# Designing a nanobody against a DUF1987 domain protein

The target is a DUF1987 domain-containing protein from a Bacteroidales bacterium, and the sequence here may cover just one domain. The binding site is a surface of beta strands and adjoining loops, where hydrophobic side chains lie among charged and polar ones.

Target sequence: MNNLFVDATSITPRVEFSKHENIFRIEGKSLPEDVKNFYLPLIQWFDQYKLDPNPTTNLFIDLEYFNTSSSKMILIILNKIRDIQKNGYQVLVIWSYPPHDVEIEESGEEFAELLNIPFQFISKS

Starting nanobody: QVQLVETGGGLVQPGGSLRLSCTASGFSFSNEIATWYRQAPGKQRELVAVINSDGDETNYTDSVRGRFTISRDNTKNMVYLQMNSLKPEDTAVYYCNVHSSSSWGQGTQVTVSS

Residues are numbered sequentially along each chain, without an antibody numbering scheme. Every structure and outcome below is computed, and none has been checked by experiment.

At the start, the nanobody's framework meets target residues E21, N22, I23, N54, N58 and F60. Its CDR2 loop follows the target's C-terminal stretch from Q120 to S125, while CDR3 lies against R25, F60 and D62. Each candidate carries substitutions in the binder and is compared with the incumbent, the best design up to that point.

## Around the target's R25 and F60

What does T35D, in CDR1, do to the starting design? The predicted effect is neutral. Like the threonine, the aspartate rests against the target's F60, and it adds a salt bridge to R25. Meanwhile binder H99 loses its hydrogen bond to the target's D62, so gain and loss may cancel. T35 stays.

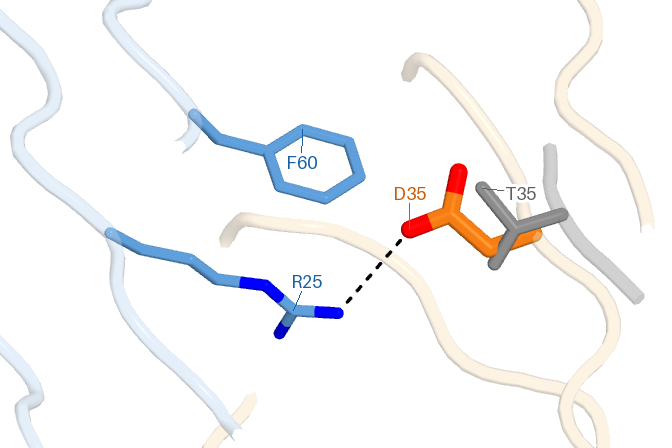
T35D beside target R25 and F60, with the old side chain in gray, the new one in orange and target residues in blue. Each close-up shows one of several predicted models, with close polar atoms joined by dashes; the text goes by what most predictions agree on, which may be fewer bonds.

How does S101A fare in CDR3? The modelled interface deteriorates sharply, and the candidate cannot be placed reliably on the target. The serine bonds to the target's R25 through its backbone, which alanine could also do, so the contacts leave this result unexplained. S101 is kept.

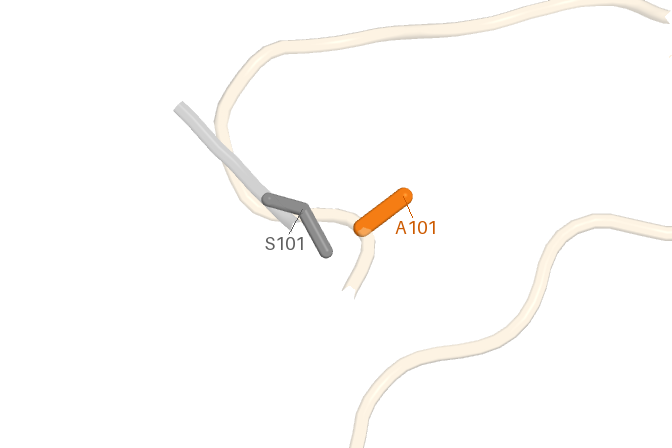
Close-up of S101A, with no target residue near enough to be drawn.

## CDR2 and the target's Q120

What follows from N59H in CDR2? It is predicted to boost binding greatly. The asparagine simply lies against the target's Q120, whereas histidine hydrogen-bonds to it and also reaches L92. Binder V50 gains contact with target F60, and binder N52 with K124. A ring bearing polar nitrogens plausibly suits a spot where a leucine and a glutamine sit together. This candidate becomes the incumbent.

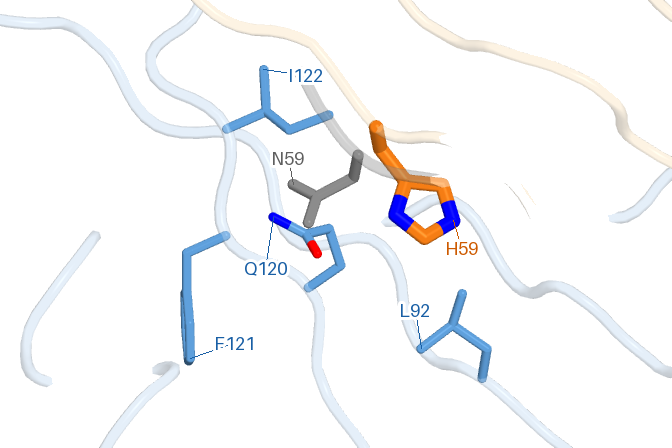
N59H with target L92, Q120, F121 and I122.

## CDR3 across the strands

What about S102N in CDR3? Predicted affinity is lower. The serine only grazes the target's F5, R14 and E16, and the asparagine makes a hydrogen bond to R14. Across the interface, however, binder N52 loses contact with K124. The new bond may come at the price of a shifted fit, and S102 remains.

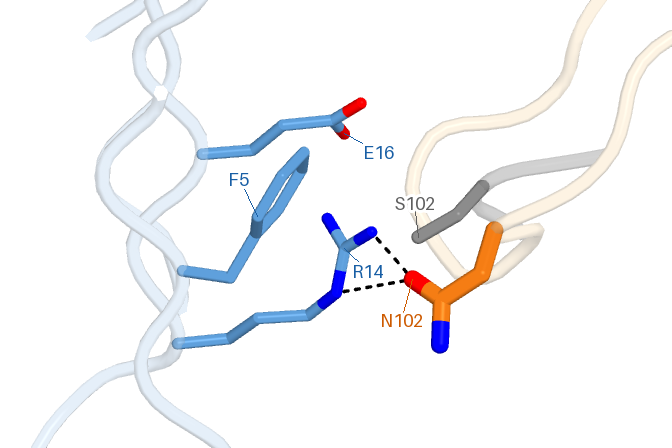
S102N near target F5, R14 and E16.

How does the design respond to H99L, also in CDR3? The modelled interface improves. Histidine sits against the target's R25 and F60 and hydrogen-bonds to D62. Leucine gives up that bond but touches F60 and D62, and its backbone bonds to R25 as well as to the existing partner R14. A compact hydrophobic side chain seems to suit the surface beside F60. L99 is carried forward.

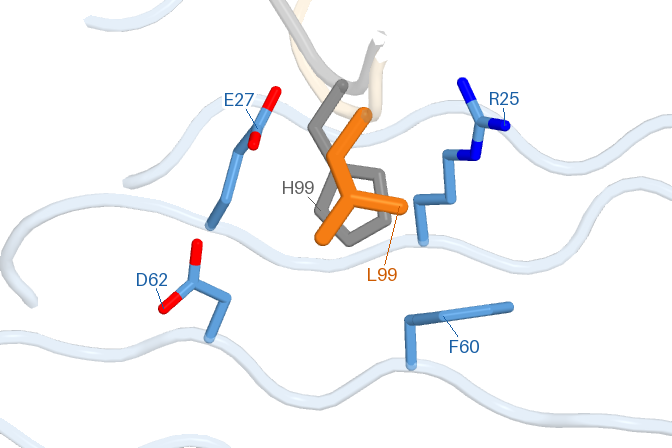
H99L among target R25, E27, F60 and D62.

What happens with L99Y at the same position? The predicted effect is strongly negative. Tyrosine spreads over the target's R25, E27, F60 and D62 and bonds to the backbone of I26, F60 and D62, though the backbone bond to R14 goes. CDR2 contacts also rearrange, with binder S53 losing its backbone pairing with target K124. The large ring may nudge the whole nanobody out of position, so a richer set of local contacts can mislead. Leucine stays.

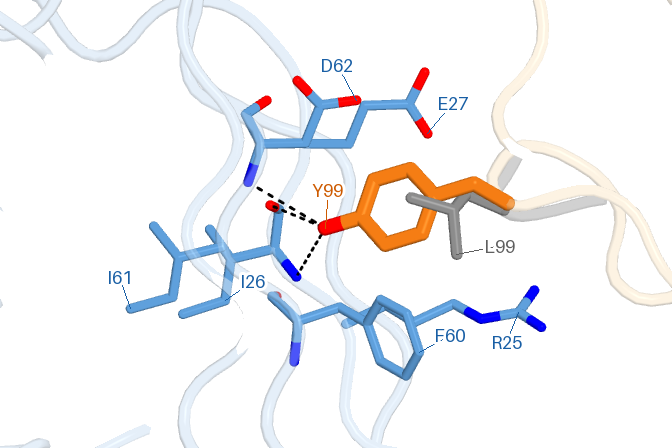
L99Y with target R25, I26, E27, F60, I61 and D62.

## The CDR loops, from the target's R14 to its C terminus

What does N31D/S53D/S100G/S101T bring, with changes in all three CDRs? Predicted affinity is higher. Binder D53 trades the serine's bonds to the backbone of target K124 for side-on contact with that lysine and a bond to the backbone of S125. Binder D31 comes to the fringe of K124, and binder E32 forms a salt bridge with it, despite also approaching the like-charged D62. In CDR3, G100 gains a backbone bond to target E27, while T101 lacks the serine's bond to R25.

Extra negative charge near a lysine could help, but no single substitution can be credited. All four enter the incumbent.

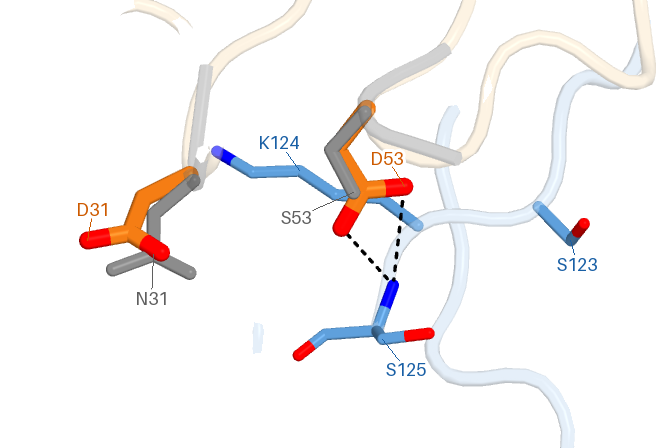
S53D and N31D near target S123, K124 and S125.

Does D54S in CDR2 change anything? Predicted affinity is essentially unchanged. The aspartate hydrogen-bonds to the target's terminal S125, and the serine finds no lasting partner. That bond at the edge of the site apparently contributes little. The incumbent keeps D54.

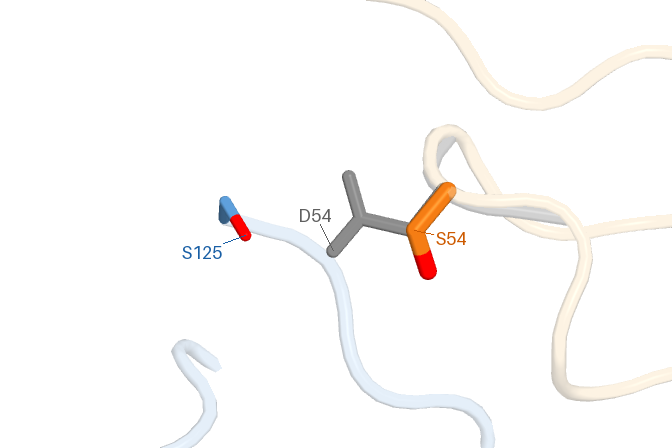
D54S beside target S125.

What is the effect of N97D in CDR3? It is predicted to diminish binding severely. The asparagine's hydrogen bond to target R25 becomes a salt bridge, but binder V98 loses its backbone bond to the same arginine, and framework L47 loses contact with F60. A charge in this enclosed position may be costly to strip of water, or may pull R25 away from its other partner. N97 is retained.

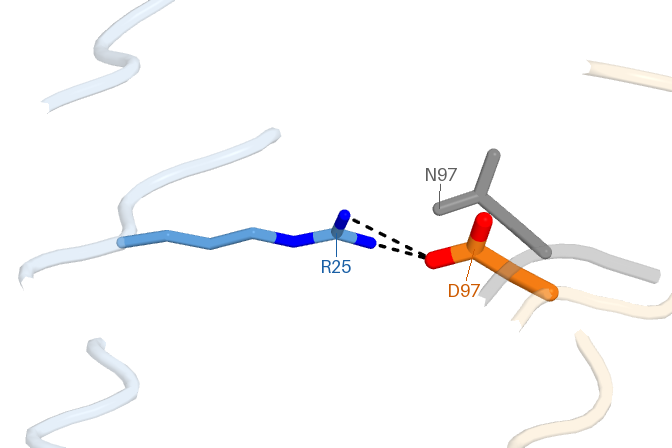
N97D facing target R25.

How does D31G/I33A/G100M/S102N, spanning CDR1 and CDR3, turn out? The modelled interface deteriorates greatly, leaving no dependable bound arrangement. In the incumbent, I33 leans on target K124 with D31 close by, G100 bonds through its backbone to E27, and S102 bonds to R14 and E16. S102N was unfavorable alone in an earlier design, but the blame cannot be divided here. None of the four is kept.

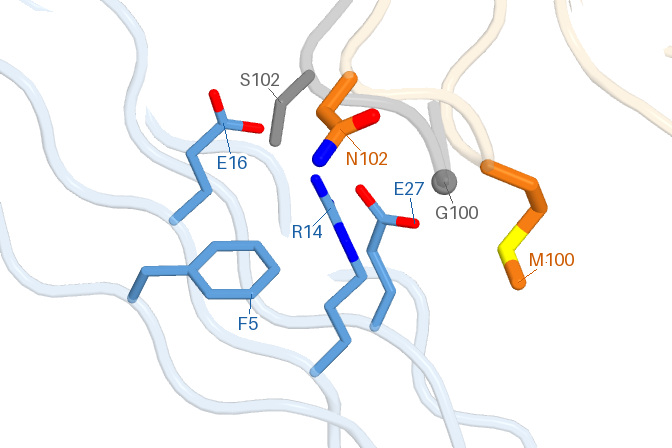
S102N and G100M with target F5, R14, E16 and E27.

And D31S/H59F/N97M/S102Y? The predicted effect is heavily negative. Binder F59 still covers target L92 and Q120 but cannot make histidine's hydrogen bond. M97 touches I23 in place of bonding to R25. Y102 lies across F5, R14 and E16, keeping the bond to R14 but not to E16, and S31 remains marginal to K124. Exchanging polar bonds for hydrophobic bulk may be the trouble, although no substitution is isolated. The incumbent stands.

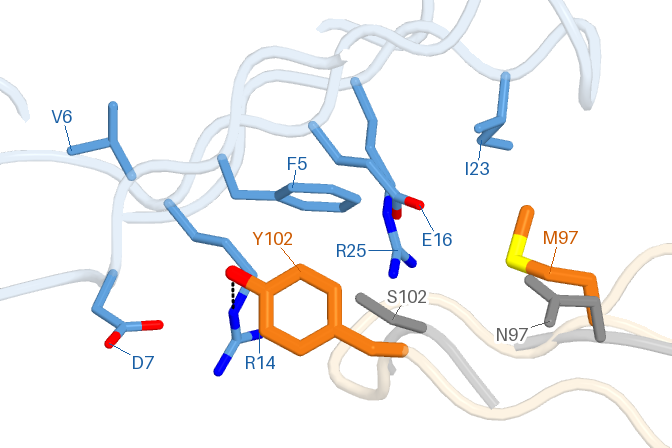
S102Y and N97M near target F5, R14, E16, I23 and R25.

What does E32Y do in CDR1? The modelled interface is about as good as before. Tyrosine makes no persistent contact, so both the glutamate's salt bridge with target K124 and its uneasy closeness to D62 disappear. Attraction and repulsion may have been roughly balanced. The substitution is not adopted.

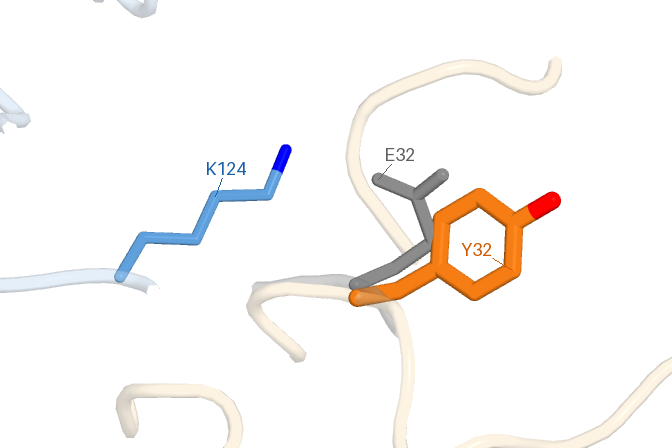
E32Y near target K124.

How does L99Y behave in the present incumbent? Predicted affinity is lower. Leucine here touches target R25, E27, F60 and D62, and tyrosine keeps all but R25. Since tyrosine did reach R25 in the earlier candidate, that loss cannot explain both results. A likelier shared reason is that the ring fits this space less well than leucine, which stays.

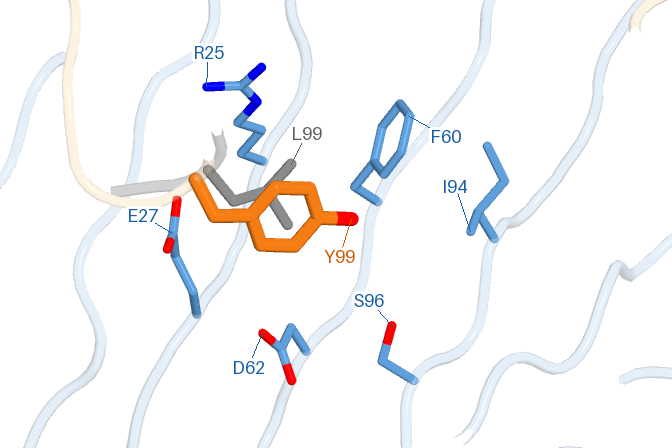
L99Y among target R25, E27, F60, D62, I94 and S96.

## CDR2 along the C-terminal strand

What comes of D31I/N52Y/D53E/T58S, mostly in CDR2? The predicted effect is very negative, and the model finds no trustworthy placement. In the incumbent, N52 lies on target I122 and bonds to the backbone of S123, while D53 meets K124 and the backbone of S125. D31 and T58 are peripheral. Longer side chains at 52 and 53 might spoil this close fit, but that is untested separately. The set is dropped.

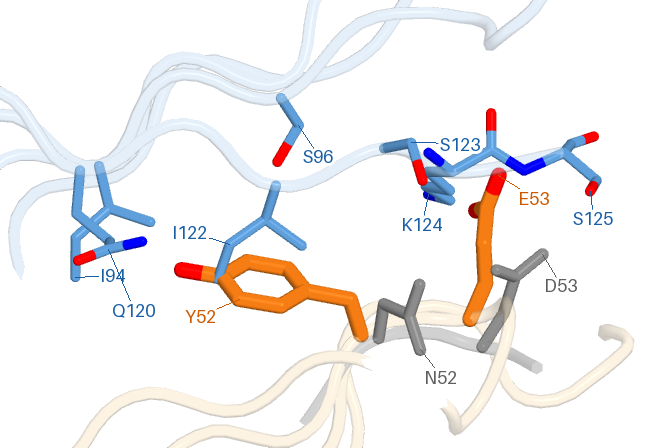
N52Y and D53E, laid onto the earlier design's pose, along target Q120 and I122 to S125.

What does E57L do by itself in CDR2? It is predicted to diminish binding steeply. The glutamate rests on target I122 and hydrogen-bonds to both the backbone and side chain of S123. Leucine touches both residues but can make neither bond. The polar tip therefore seems to be what this position needs, even beside a hydrophobic isoleucine. E57 is kept.

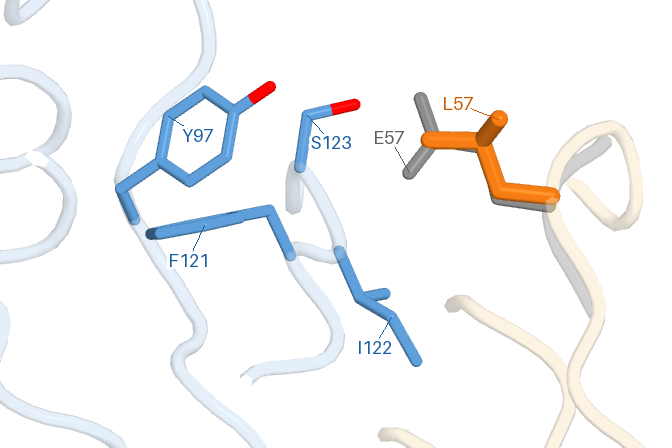
E57L next to target Y97, F121, I122 and S123.

Where does D54N/T58A/H59N/G100S lead? The modelled interface deteriorates substantially. Back as asparagine, binder position 59 loses target L92 and the hydrogen bond to Q120. Binder N54 and A58 have no stable contacts, S100 lacks glycine's backbone bond to E27, and binder E32 loses its salt bridge to K124. New backbone bonds from CDR3 to R14 and R25 do not compensate. Undoing N59H is the leading suspect, given its effect alone, though the other changes may contribute. Nothing is carried forward.

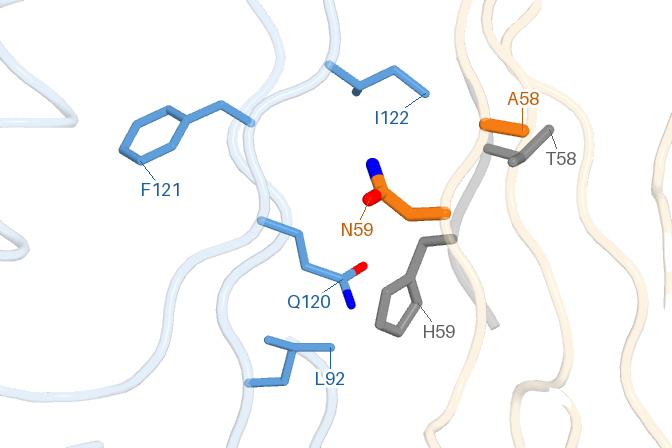
H59N and T58A with target L92, Q120, F121 and I122.

## CDR1, CDR2 and CDR3 around the site

What results from F29I/D31G/E32Y/G100S? The predicted effect is positive. Binder S100 keeps the backbone bond to target E27 and adds one through its hydroxyl. In CDR1, I29 and Y32 have no regular partner and G31 only skims K124, so E32's salt bridge and its clash of charge with D62 both go. Binder V98 loses its bond to R25, and L99 its contact with D62.

The added bond to E27 is a possible benefit, but serine did not make it in the previous candidate, so it may depend on its surroundings. E32Y alone was neutral, and the credit belongs to the group, which forms the new incumbent.

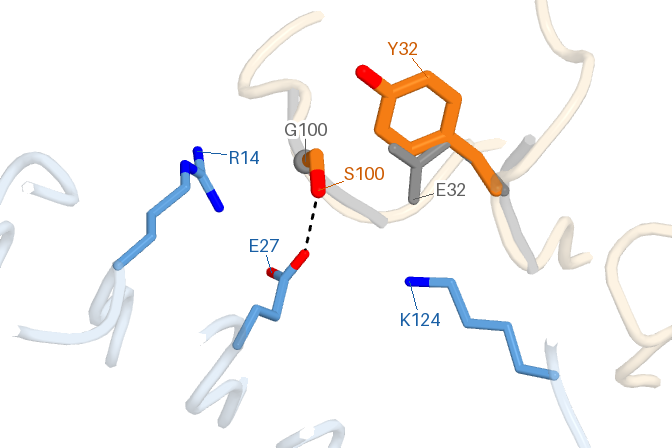
G100S and E32Y with target R14, E27 and K124.

How does G31T/N52L/E57A/H59Y perform? Predicted affinity is far lower, with no credible bound geometry. G31 is marginal, but the other changes remove the side chains of N52 and E57, which bond to target S123, and replace H59, which bonds to Q120. Losing these polar anchors together is a plausible cause, in line with E57L. The incumbent is unchanged.

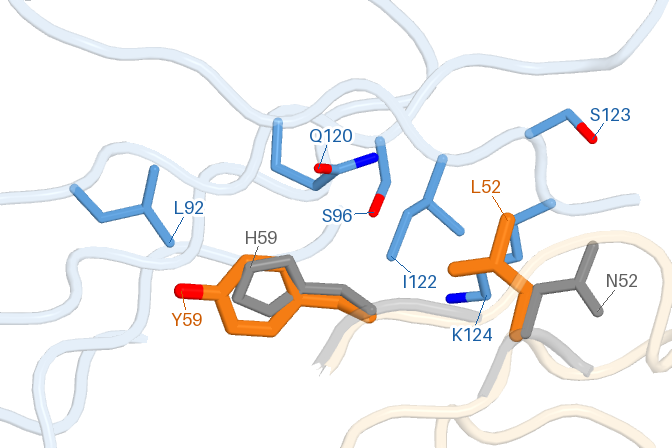
H59Y and N52L, laid onto the earlier design's pose, near target L92, Q120, I122, S123 and K124.

What about I33Y/L99T/S100D/T101W in CDR1 and CDR3? The modelled interface deteriorates badly, and the binder's position becomes uncertain. In the incumbent, I33 touches target K124, L99 covers R25, E27 and F60, S100 bonds to E27, and T101 is only loosely engaged. An aspartate could repel E27, threonine offers less hydrophobic surface than leucine, and the new rings may crowd the site. These possibilities cannot be separated, and the set is discarded.

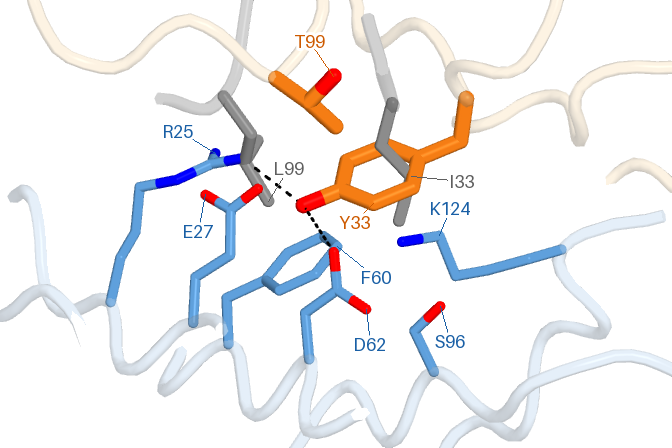
L99T and I33Y with target R25, E27, F60, D62 and K124.

## What this target favors

The best design overall is the one produced by F29I/D31G/E32Y/G100S. Relative to the start it carries F29I/N31G/E32Y/S53D/N59H/H99L/S101T, with position 100 back at serine. Its interface is modelled with confidence, and its predicted affinity is much higher than the starting design's.

Final nanobody: QVQLVETGGGLVQPGGSLRLSCTASGFSISGYIATWYRQAPGKQRELVAVINDDGDETHYTDSVRGRFTISRDNTKNMVYLQMNSLKPEDTAVYYCNVLSTSSWGQGTQVTVSS

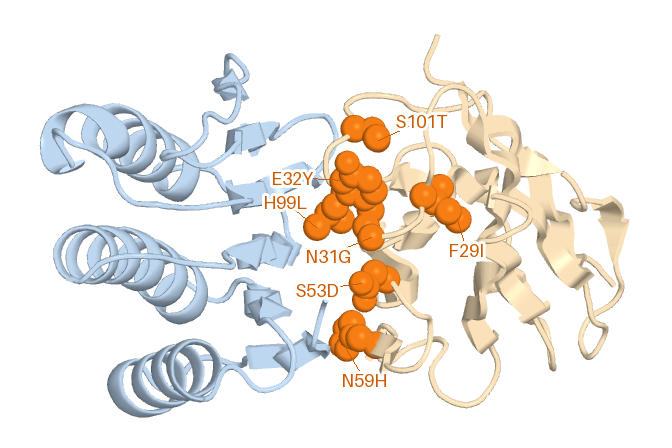
The final complex, with the target in pale blue, the binder in pale orange and side chains that differ from the start as orange spheres.

Along the target's C-terminal strand, the predictions favor side chains that combine close contact with hydrogen bonding. The clearest cases are binder H59, against L92 and Q120, and binder E57, against I122 and S123. Binder N52 and D53 continue this pattern, though neither was changed alone.

In the middle of the site, they favor leucine at binder position 99 beside the target's F60, and a neutral asparagine at 97 facing R25. Small polar residues suit positions 100 to 102, near target R14, E16 and E27. Binder Y37, Q44, R45, L47, V50 and W104 supply further contacts, including those to I23 and F60, but were never varied. Positions 32, 35 and 54 each accept the single substitution tried with little predicted change.

The predictions argue against tyrosine at 99, aspartate at 97, leucine at 57, alanine at 101 and asparagine at 102. Neither new salt bridge to the target's R25 helps the modelled interface, so an added contact is best judged by what happens to the others around it.